How can an antibody grip a surface where small hydrophobic patches lie among acidic, basic and amide side chains? This is the problem posed by a mostly helical site on a ribbon-helix-helix domain-containing protein from Alphaproteobacteria. A binder must cover the nonpolar surface without leaving polar groups buried and unpartnered.

Target sequence: MPGPVKRSVMIAGHSTSISLEPPFWDALVAAARAEDIPLNALVAQIDADRVLDPDPPNLASAIRVWLFERACRSQ

Starting antibody Fv: VH: QVQLVQSGAEVKKPGASVKVSCKAFGYTFTDSSIHWVRQAPGQGLEWVGWIYIEEGHTNYAQKFQGRVTMTRDTSISTAYMELSRLRSDDTAVYYCARAEFGPLWFDIWGQGTMVTVSS VL: DIQMTQSPSSVSASVGDRVTIACRASESIIFGVNWYQQRPGKAPQLLIRAASHLQSGVPSRFSGSGSGTDFTLTINSLQPEDFATYYCQQYDLSPLTFGGGTKLEIK

Structure prediction before any mutation:
Amino acid sequence: MPGPVKRSVMIAGHSTSISLEPPFWDALVAAARAEDIPLNALVAQIDADRVLDPDPPNLASAIRVWLFERACRSQ
Amino acid sequence: QVQLVQSGAEVKKPGASVKVSCKAFGYTFTDSSIHWVRQAPGQGLEWVGWIYIEEGHTNYAQKFQGRVTMTRDTSISTAYMELSRLRSDDTAVYYCARAEFGPLWFDIWGQGTMVTVSS
Amino acid sequence: DIQMTQSPSSVSASVGDRVTIACRASESIIFGVNWYQQRPGKAPQLLIRAASHLQSGVPSRFSGSGSGTDFTLTINSLQPEDFATYYCQQYDLSPLTFGGGTKLEIK
Repeated sequence: MPGPVKRSVMIAGHSTSISLEPPFWDALVAAARAEDIPLNALVAQIDADRVLDPDPPNLASAIRVWLFERACRSQ
Repeated sequence: QVQLVQSGAEVKKPGASVKVSCKAFGYTFTDSSIHWVRQAPGQGLEWVGWIYIEEGHTNYAQKFQGRVTMTRDTSISTAYMELSRLRSDDTAVYYCARAEFGPLWFDIWGQGTMVTVSS
Repeated sequence: DIQMTQSPSSVSASVGDRVTIACRASESIIFGVNWYQQRPGKAPQLLIRAASHLQSGVPSRFSGSGSGTDFTLTINSLQPEDFATYYCQQYDLSPLTFGGGTKLEIK
């Protein structure tokens, strides 16, 4: 399994660096396409939700958890 | 002071188009999205769509696909919603609302624009 | 599309009462729901973001809770200014959808 790949995503005018394994990058891109929203808007939504937690996970972890919960949803 | 100010009320005939403006004050307009929400008389809130201001990306509710166009002019901090081929059931108050980080929550709302469609 | 079902559609209550408004999603919600208050003739105002987080300036008598498909707004010790219509809104998936509203009226 290849390790994390670092990519930059622009959020509200700021470049944010995120490291995710390729299957998570593919899932994130697919989710953004399915919702018909820009990838950076989806990441910004996950990030804004993440920081509501008083002890927030890092952004990459929040993305992985969000993707996992999304994959489990369709029951 | 952060606020959204909308254009005035419109009266239109069926088949016409309407363009509603929404001017932003007191915040960095390009760091936000603008959502359009309508409310027919005595009815609930209905989401029409949104525009991500920096890139101009739009997303419309399926009901409005092909009839709505959302645009913005960042030089004057103004968003627009144009609805075409108007019908009597398009009669509603049209609100613009800000979300800071995509479609999360609408923390600032415009005052609303009444659009009346009648013969 | 995620459908949001609010109940009750209206409630009659007295000043000082405790009222609970329910909002149910047709699919599990990951992020949460927002709650808005709309007074007659006014634009909606944000009360609760992300299920349970009070917006700045909102009195502590308002609270929100829930996860998955079931969300609630609770108003403790109703005040005269609380007689309004309340809407939930999911922000998990496009299209964004609102509940049908709950009209809170003075008894």

Heavy and light chain residues carry the prefixes H: and L:, target residues have none, and numbering is sequential along each chain. Every structure and outcome here comes from computation rather than experiment. Each trial is made in, and compared with, the best design so far, called the reference.

## Trial 1: H:P103

Swapping P to L at position H:103 is predicted to favor binding. The proline, in CDR-H3, only grazes Q45, whereas leucine lies against A44, Q45 and A48. The two small alanines probably leave room on the helix for a longer hydrophobic side chain. This variant becomes the reference.

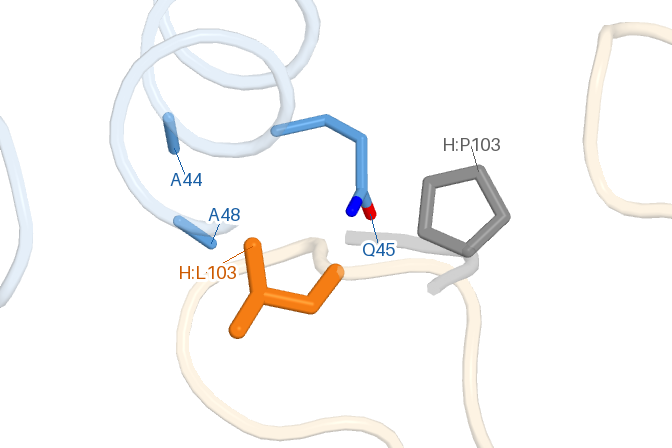
P to L at position H:103, with the old side chain gray, the new one orange, and target residues A44, Q45 and A48 blue. Throughout, dashed lines are the polar contacts of just the one model drawn; the text counts only contacts that most of the models share.

## Trial 2: L:F31

When F to Y at position L:31 enters the reference, predicted binding declines sharply. Phenylalanine nestles among L42, Q45, I46 and W66, a largely nonpolar setting where a hydroxyl may be costly to bury. The variant cannot be placed reliably on the target, so its own contacts are unknown. The phenylalanine stays.

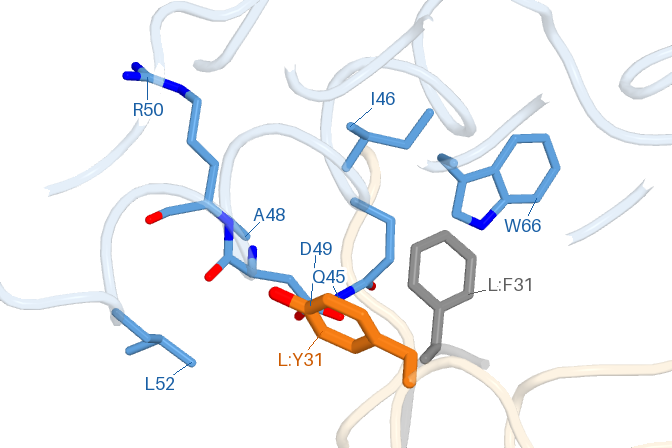
F to Y at position L:31, overlaid on the reference pose near Q45, I46, D49 and W66.

## Trial 3: L:I30 and L:L93

The variant with I to L at position L:30 and L to R at position L:93 is expected to bind more weakly. L:L30 keeps E69, R70 and R73 and adds W66. L:R93 still touches E35 but brings positive charge near R73, which loses its backbone hydrogen bond with L:S28. Either swap could be responsible, and neither is kept.

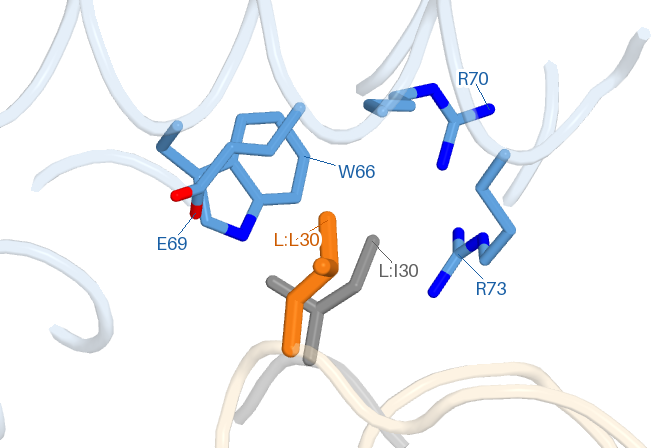
I to L at position L:30, beside W66, E69, R70 and R73.

## Trial 4: L:Y91

The calculation estimates that Y to H at position L:91 greatly diminishes binding. Tyrosine rests against Q45 and D49 and hydrogen bonds to the latter. The shorter histidine may fail to span that distance, although the variant yields no dependable structure in which to check. The reference is unchanged.

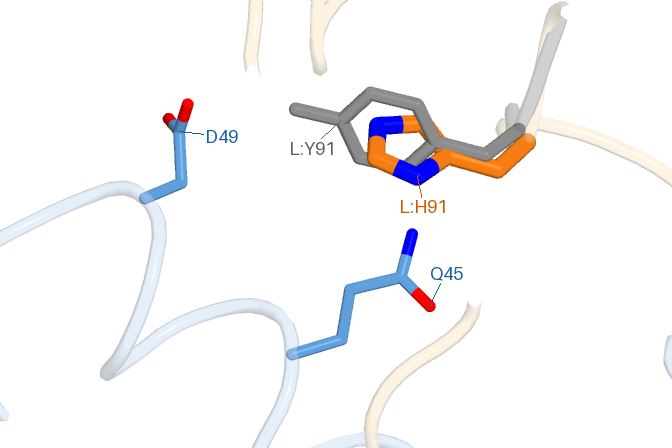
Y to H at position L:91, beside Q45 and D49.

## Trial 5: H:L104

Placed in the reference, L to R at position H:104 seems favorable to modelled binding. The backbone hydrogen bond to Q45 survives, but leucine's packing there is lost, as is a bond from H:N59 to the E35 backbone. These contacts do not explain the gain, though a positive charge may suit the nearby acidic E35. The arginine is carried forward.

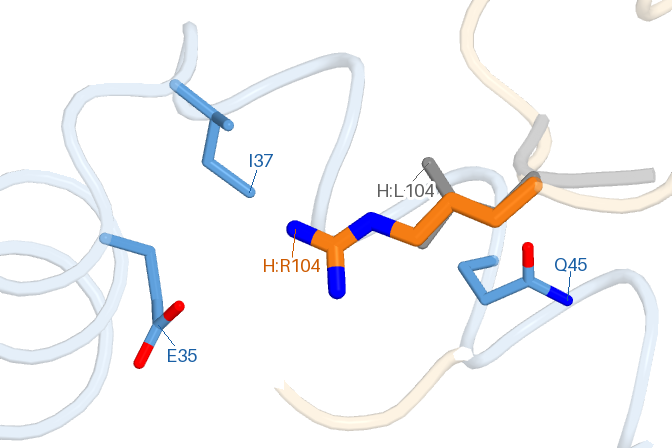
L to R at position H:104, near E35, I37 and Q45.

## Trial 6: H:Y52 and L:L93

When Y to M at position H:52 and L to K at position L:93 are introduced together, predicted binding improves. Methionine keeps P38 and trades the tyrosine's contacts with N40 for packing against A41. Meanwhile H:E55 gains a hydrogen bond to N40, and H:F101 settles against N40 and A44. L:K93 meets E35 more fully than leucine does, despite lying near the like charge of R73. The credit cannot be divided, and both swaps join the reference.

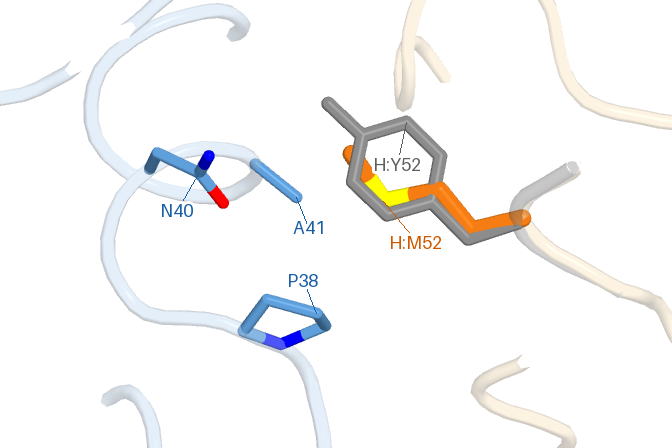
Y to M at position H:52, beside P38, N40 and A41.

## Trial 7: H:F101 and L:K93

All told, the variant with F to I at position H:101 and K to T at position L:93 is predicted to bind more weakly. Phenylalanine spans I11, A12, N40 and A44, while isoleucine reaches only A12. Threonine keeps the E35 contact and removes the charge near R73. Lost ring packing is a plausible cause, but the pairing leaves this unproven. Both swaps are dropped.

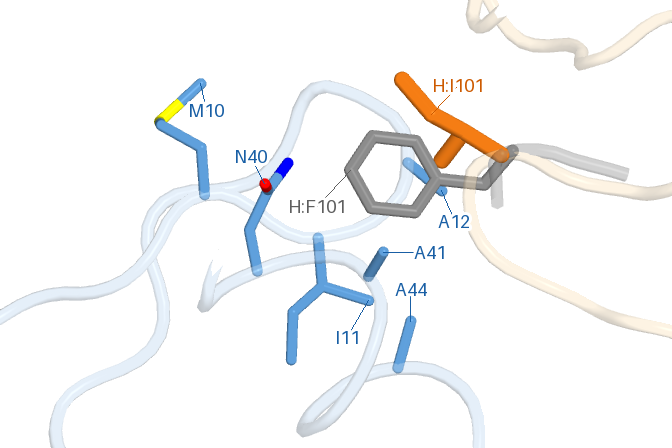
F to I at position H:101, near I11, A12, N40 and A44.

## Trial 8: H:L103 and L:S94

By the computed estimate, L to F at position H:103 with S to T at position L:94 greatly diminishes binding. Threonine preserves the backbone hydrogen bond to E35. The new phenylalanine touches A44 and A48 but loses Q45, and H:F101 parts from I11, N40 and A44. The bulkier ring may unsettle CDR-H3, though the threonine could also contribute. The reference stands.

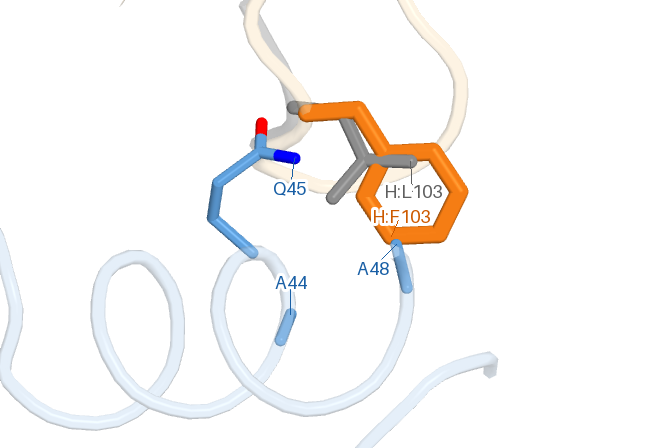
L to F at position H:103, beside A44, Q45 and A48.

## Trial 9: H:L103

In the predictions, L to G at position H:103 appears strongly unfavorable. Glycine holds none of leucine's contacts with A44, Q45 and A48, and its neighbor H:R104 loses the backbone hydrogen bond to Q45. Removing the side chain probably both uncovers the patch and loosens the loop. Leucine is retained.

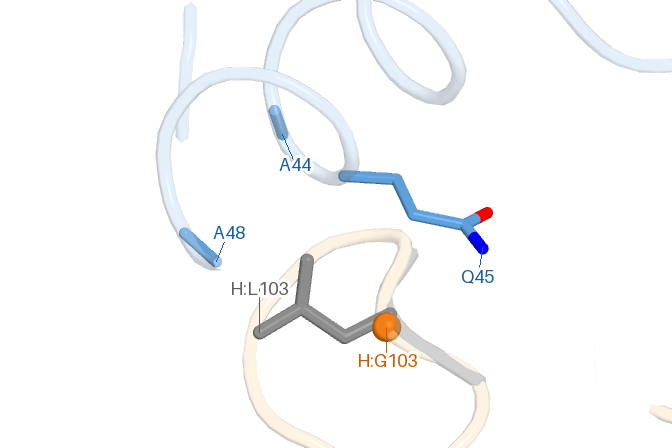
L to G at position H:103, with A44, Q45 and A48.

## Trial 10: H:W50

When W to L at position H:50 is introduced, computed binding falls steeply. Tryptophan covers I37 and P38 in a target loop, whereas leucine finds no lasting contact. H:E55 also loses P38 and N40, and H:F101 loses I11, suggesting that the broad ring helps seat other binder residues. The swap is set aside.

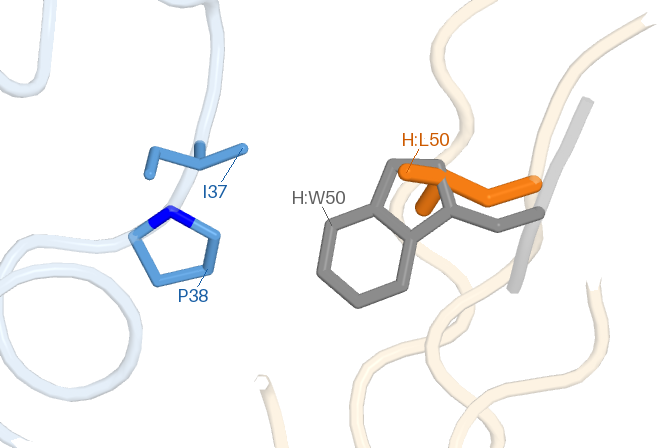
W to L at position H:50, beside I37 and P38.

## Trial 11: H:R104

The variant with R to E at position H:104 is expected to bind far more weakly. In the current reference, arginine forms a salt bridge with E35 as well as its backbone bond to Q45. Glutamate would presumably repel E35, although no trustworthy bound arrangement emerges for this variant. Arginine stays.

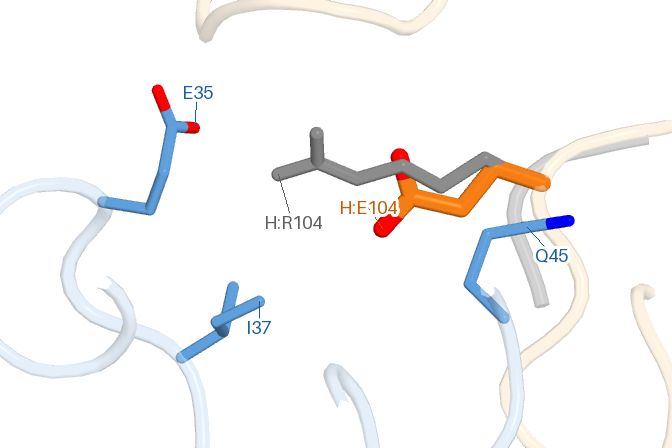
R to E at position H:104, overlaid on the reference pose near E35, I37 and Q45.

## Trial 12: H:H57

The calculation finds that H to Y at position H:57 leaves binding about the same. Both rings touch P38 and hydrogen bond to the D36 backbone. Tyrosine adds another bond to D36, but some packing along D36, I37 and P38 disappears, as does the H:R104 salt bridge. Gains and losses may cancel, and the reference keeps histidine.

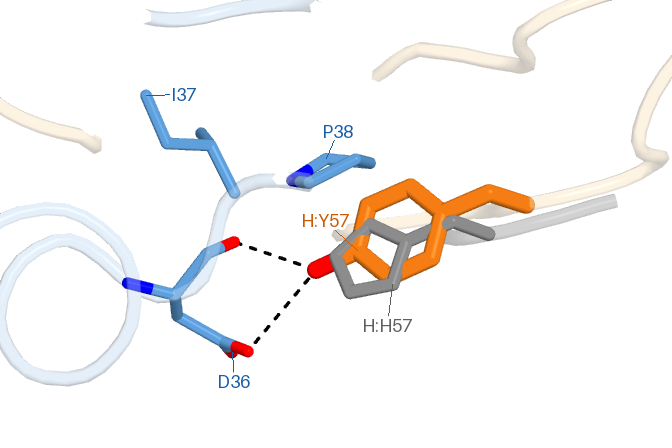
H to Y at position H:57, beside D36, I37 and P38.

## Trial 13: H:F101 and L:F31

Swapping F to Y at both positions H:101 and L:31 seems highly unfavorable to predicted binding. H:Y101 retains only A12, losing I11, N40 and A44. L:Y31 gains a hydrogen bond to W66 but loses L42. Either hydroxyl may disturb a close fit, and since L:Y31 is already costly alone, the share due to H:Y101 is uncertain. Neither is adopted.

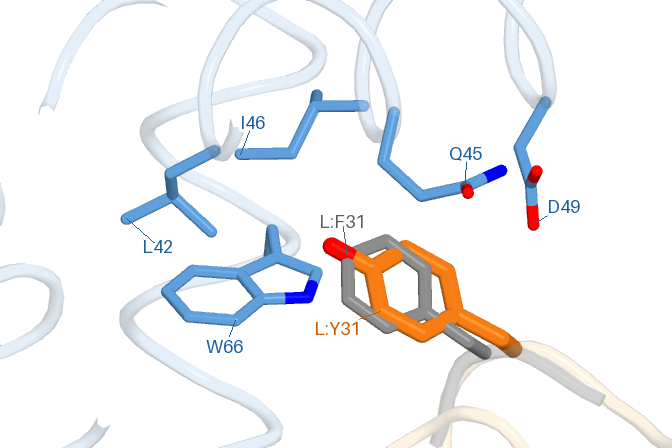
F to Y at position L:31, among L42, Q45, I46, D49 and W66.

## Trial 14: H:R104

With R to N at position H:104, modelled binding declines sharply. Asparagine keeps the backbone bond to Q45 and adds another hydrogen bond there, but cannot form the salt bridge with E35. Since leucine, glutamate and asparagine all fare worse than arginine, its charge and reach probably matter. The reference remains as it is.

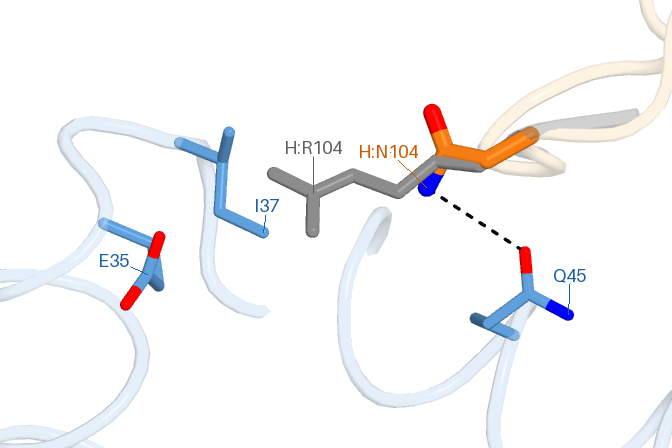
R to N at position H:104, near E35, I37 and Q45.

## Trial 15: L:F31 and L:K93

Overall, the variant with F to Y at position L:31 and K to W at position L:93 is predicted to bind more weakly. Tyrosine again trades L42 for a hydrogen bond to W66, while tryptophan lies against E35 and R70. The H:R104 salt bridge and the packing of L:Y91 against D49 are lost. The decline is milder than with tyrosine alone, but the reference has changed, so compensation by tryptophan is only a possibility. Neither swap is kept.

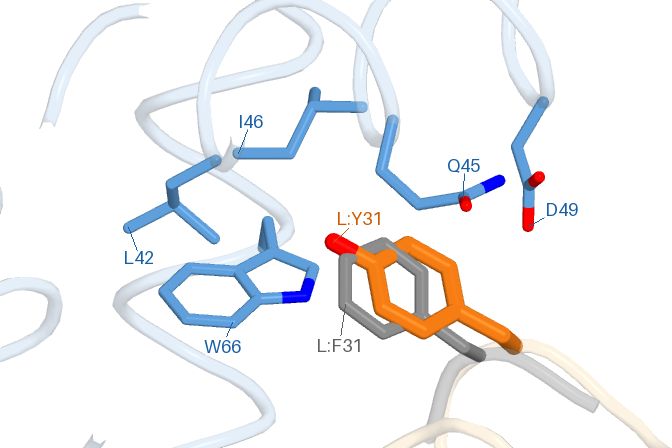
F to Y at position L:31, surrounded by L42, Q45, I46, D49 and W66.

## What the target asks of a binder

The best design is the reference from trial 6, which differs from the start by H:M52, H:L103, H:R104 and L:K93. It is predicted to bind far better than the start, with a confidently modelled interface.

Final sequence: VH: QVQLVQSGAEVKKPGASVKVSCKAFGYTFTDSSIHWVRQAPGQGLEWVGWIMIEEGHTNYAQKFQGRVTMTRDTSISTAYMELSRLRSDDTAVYYCARAEFGLRWFDIWGQGTMVTVSS VL: DIQMTQSPSSVSASVGDRVTIACRASESIIFGVNWYQQRPGKAPQLLIRAASHLQSGVPSRFSGSGSGTDFTLTINSLQPEDFATYYCQQYDKSPLTFGGGTKLEIK

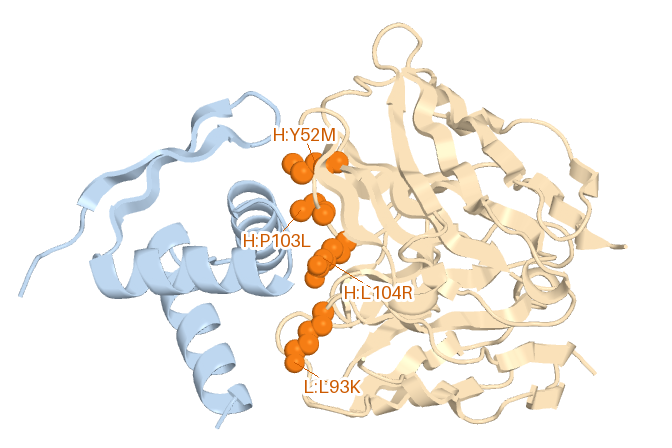
The final complex, with the target pale blue, the binder pale orange, and side chains that differ from the start as orange spheres.

In the heavy chain, the predictions favor a medium-sized aliphatic residue at H:103 over A44, Q45 and A48, a long positive side chain at H:104 near E35, and a broad aromatic ring at H:50 over I37 and P38. In the light chain, they favor phenylalanine at L:31 among L42, I46 and W66, and tyrosine at L:91 reaching D49. Support for H:F101, H:M52, L:I30 and L:K93 comes only from paired swaps, while H:57 accepts histidine or tyrosine.

The predictions discourage shrinking H:50, H:103 or L:91, removing or reversing the charge at H:104, and adding a hydroxyl at L:31. In these variants, an extra hydrogen bond brings no predicted gain when close packing or a charge pair is given up along with it.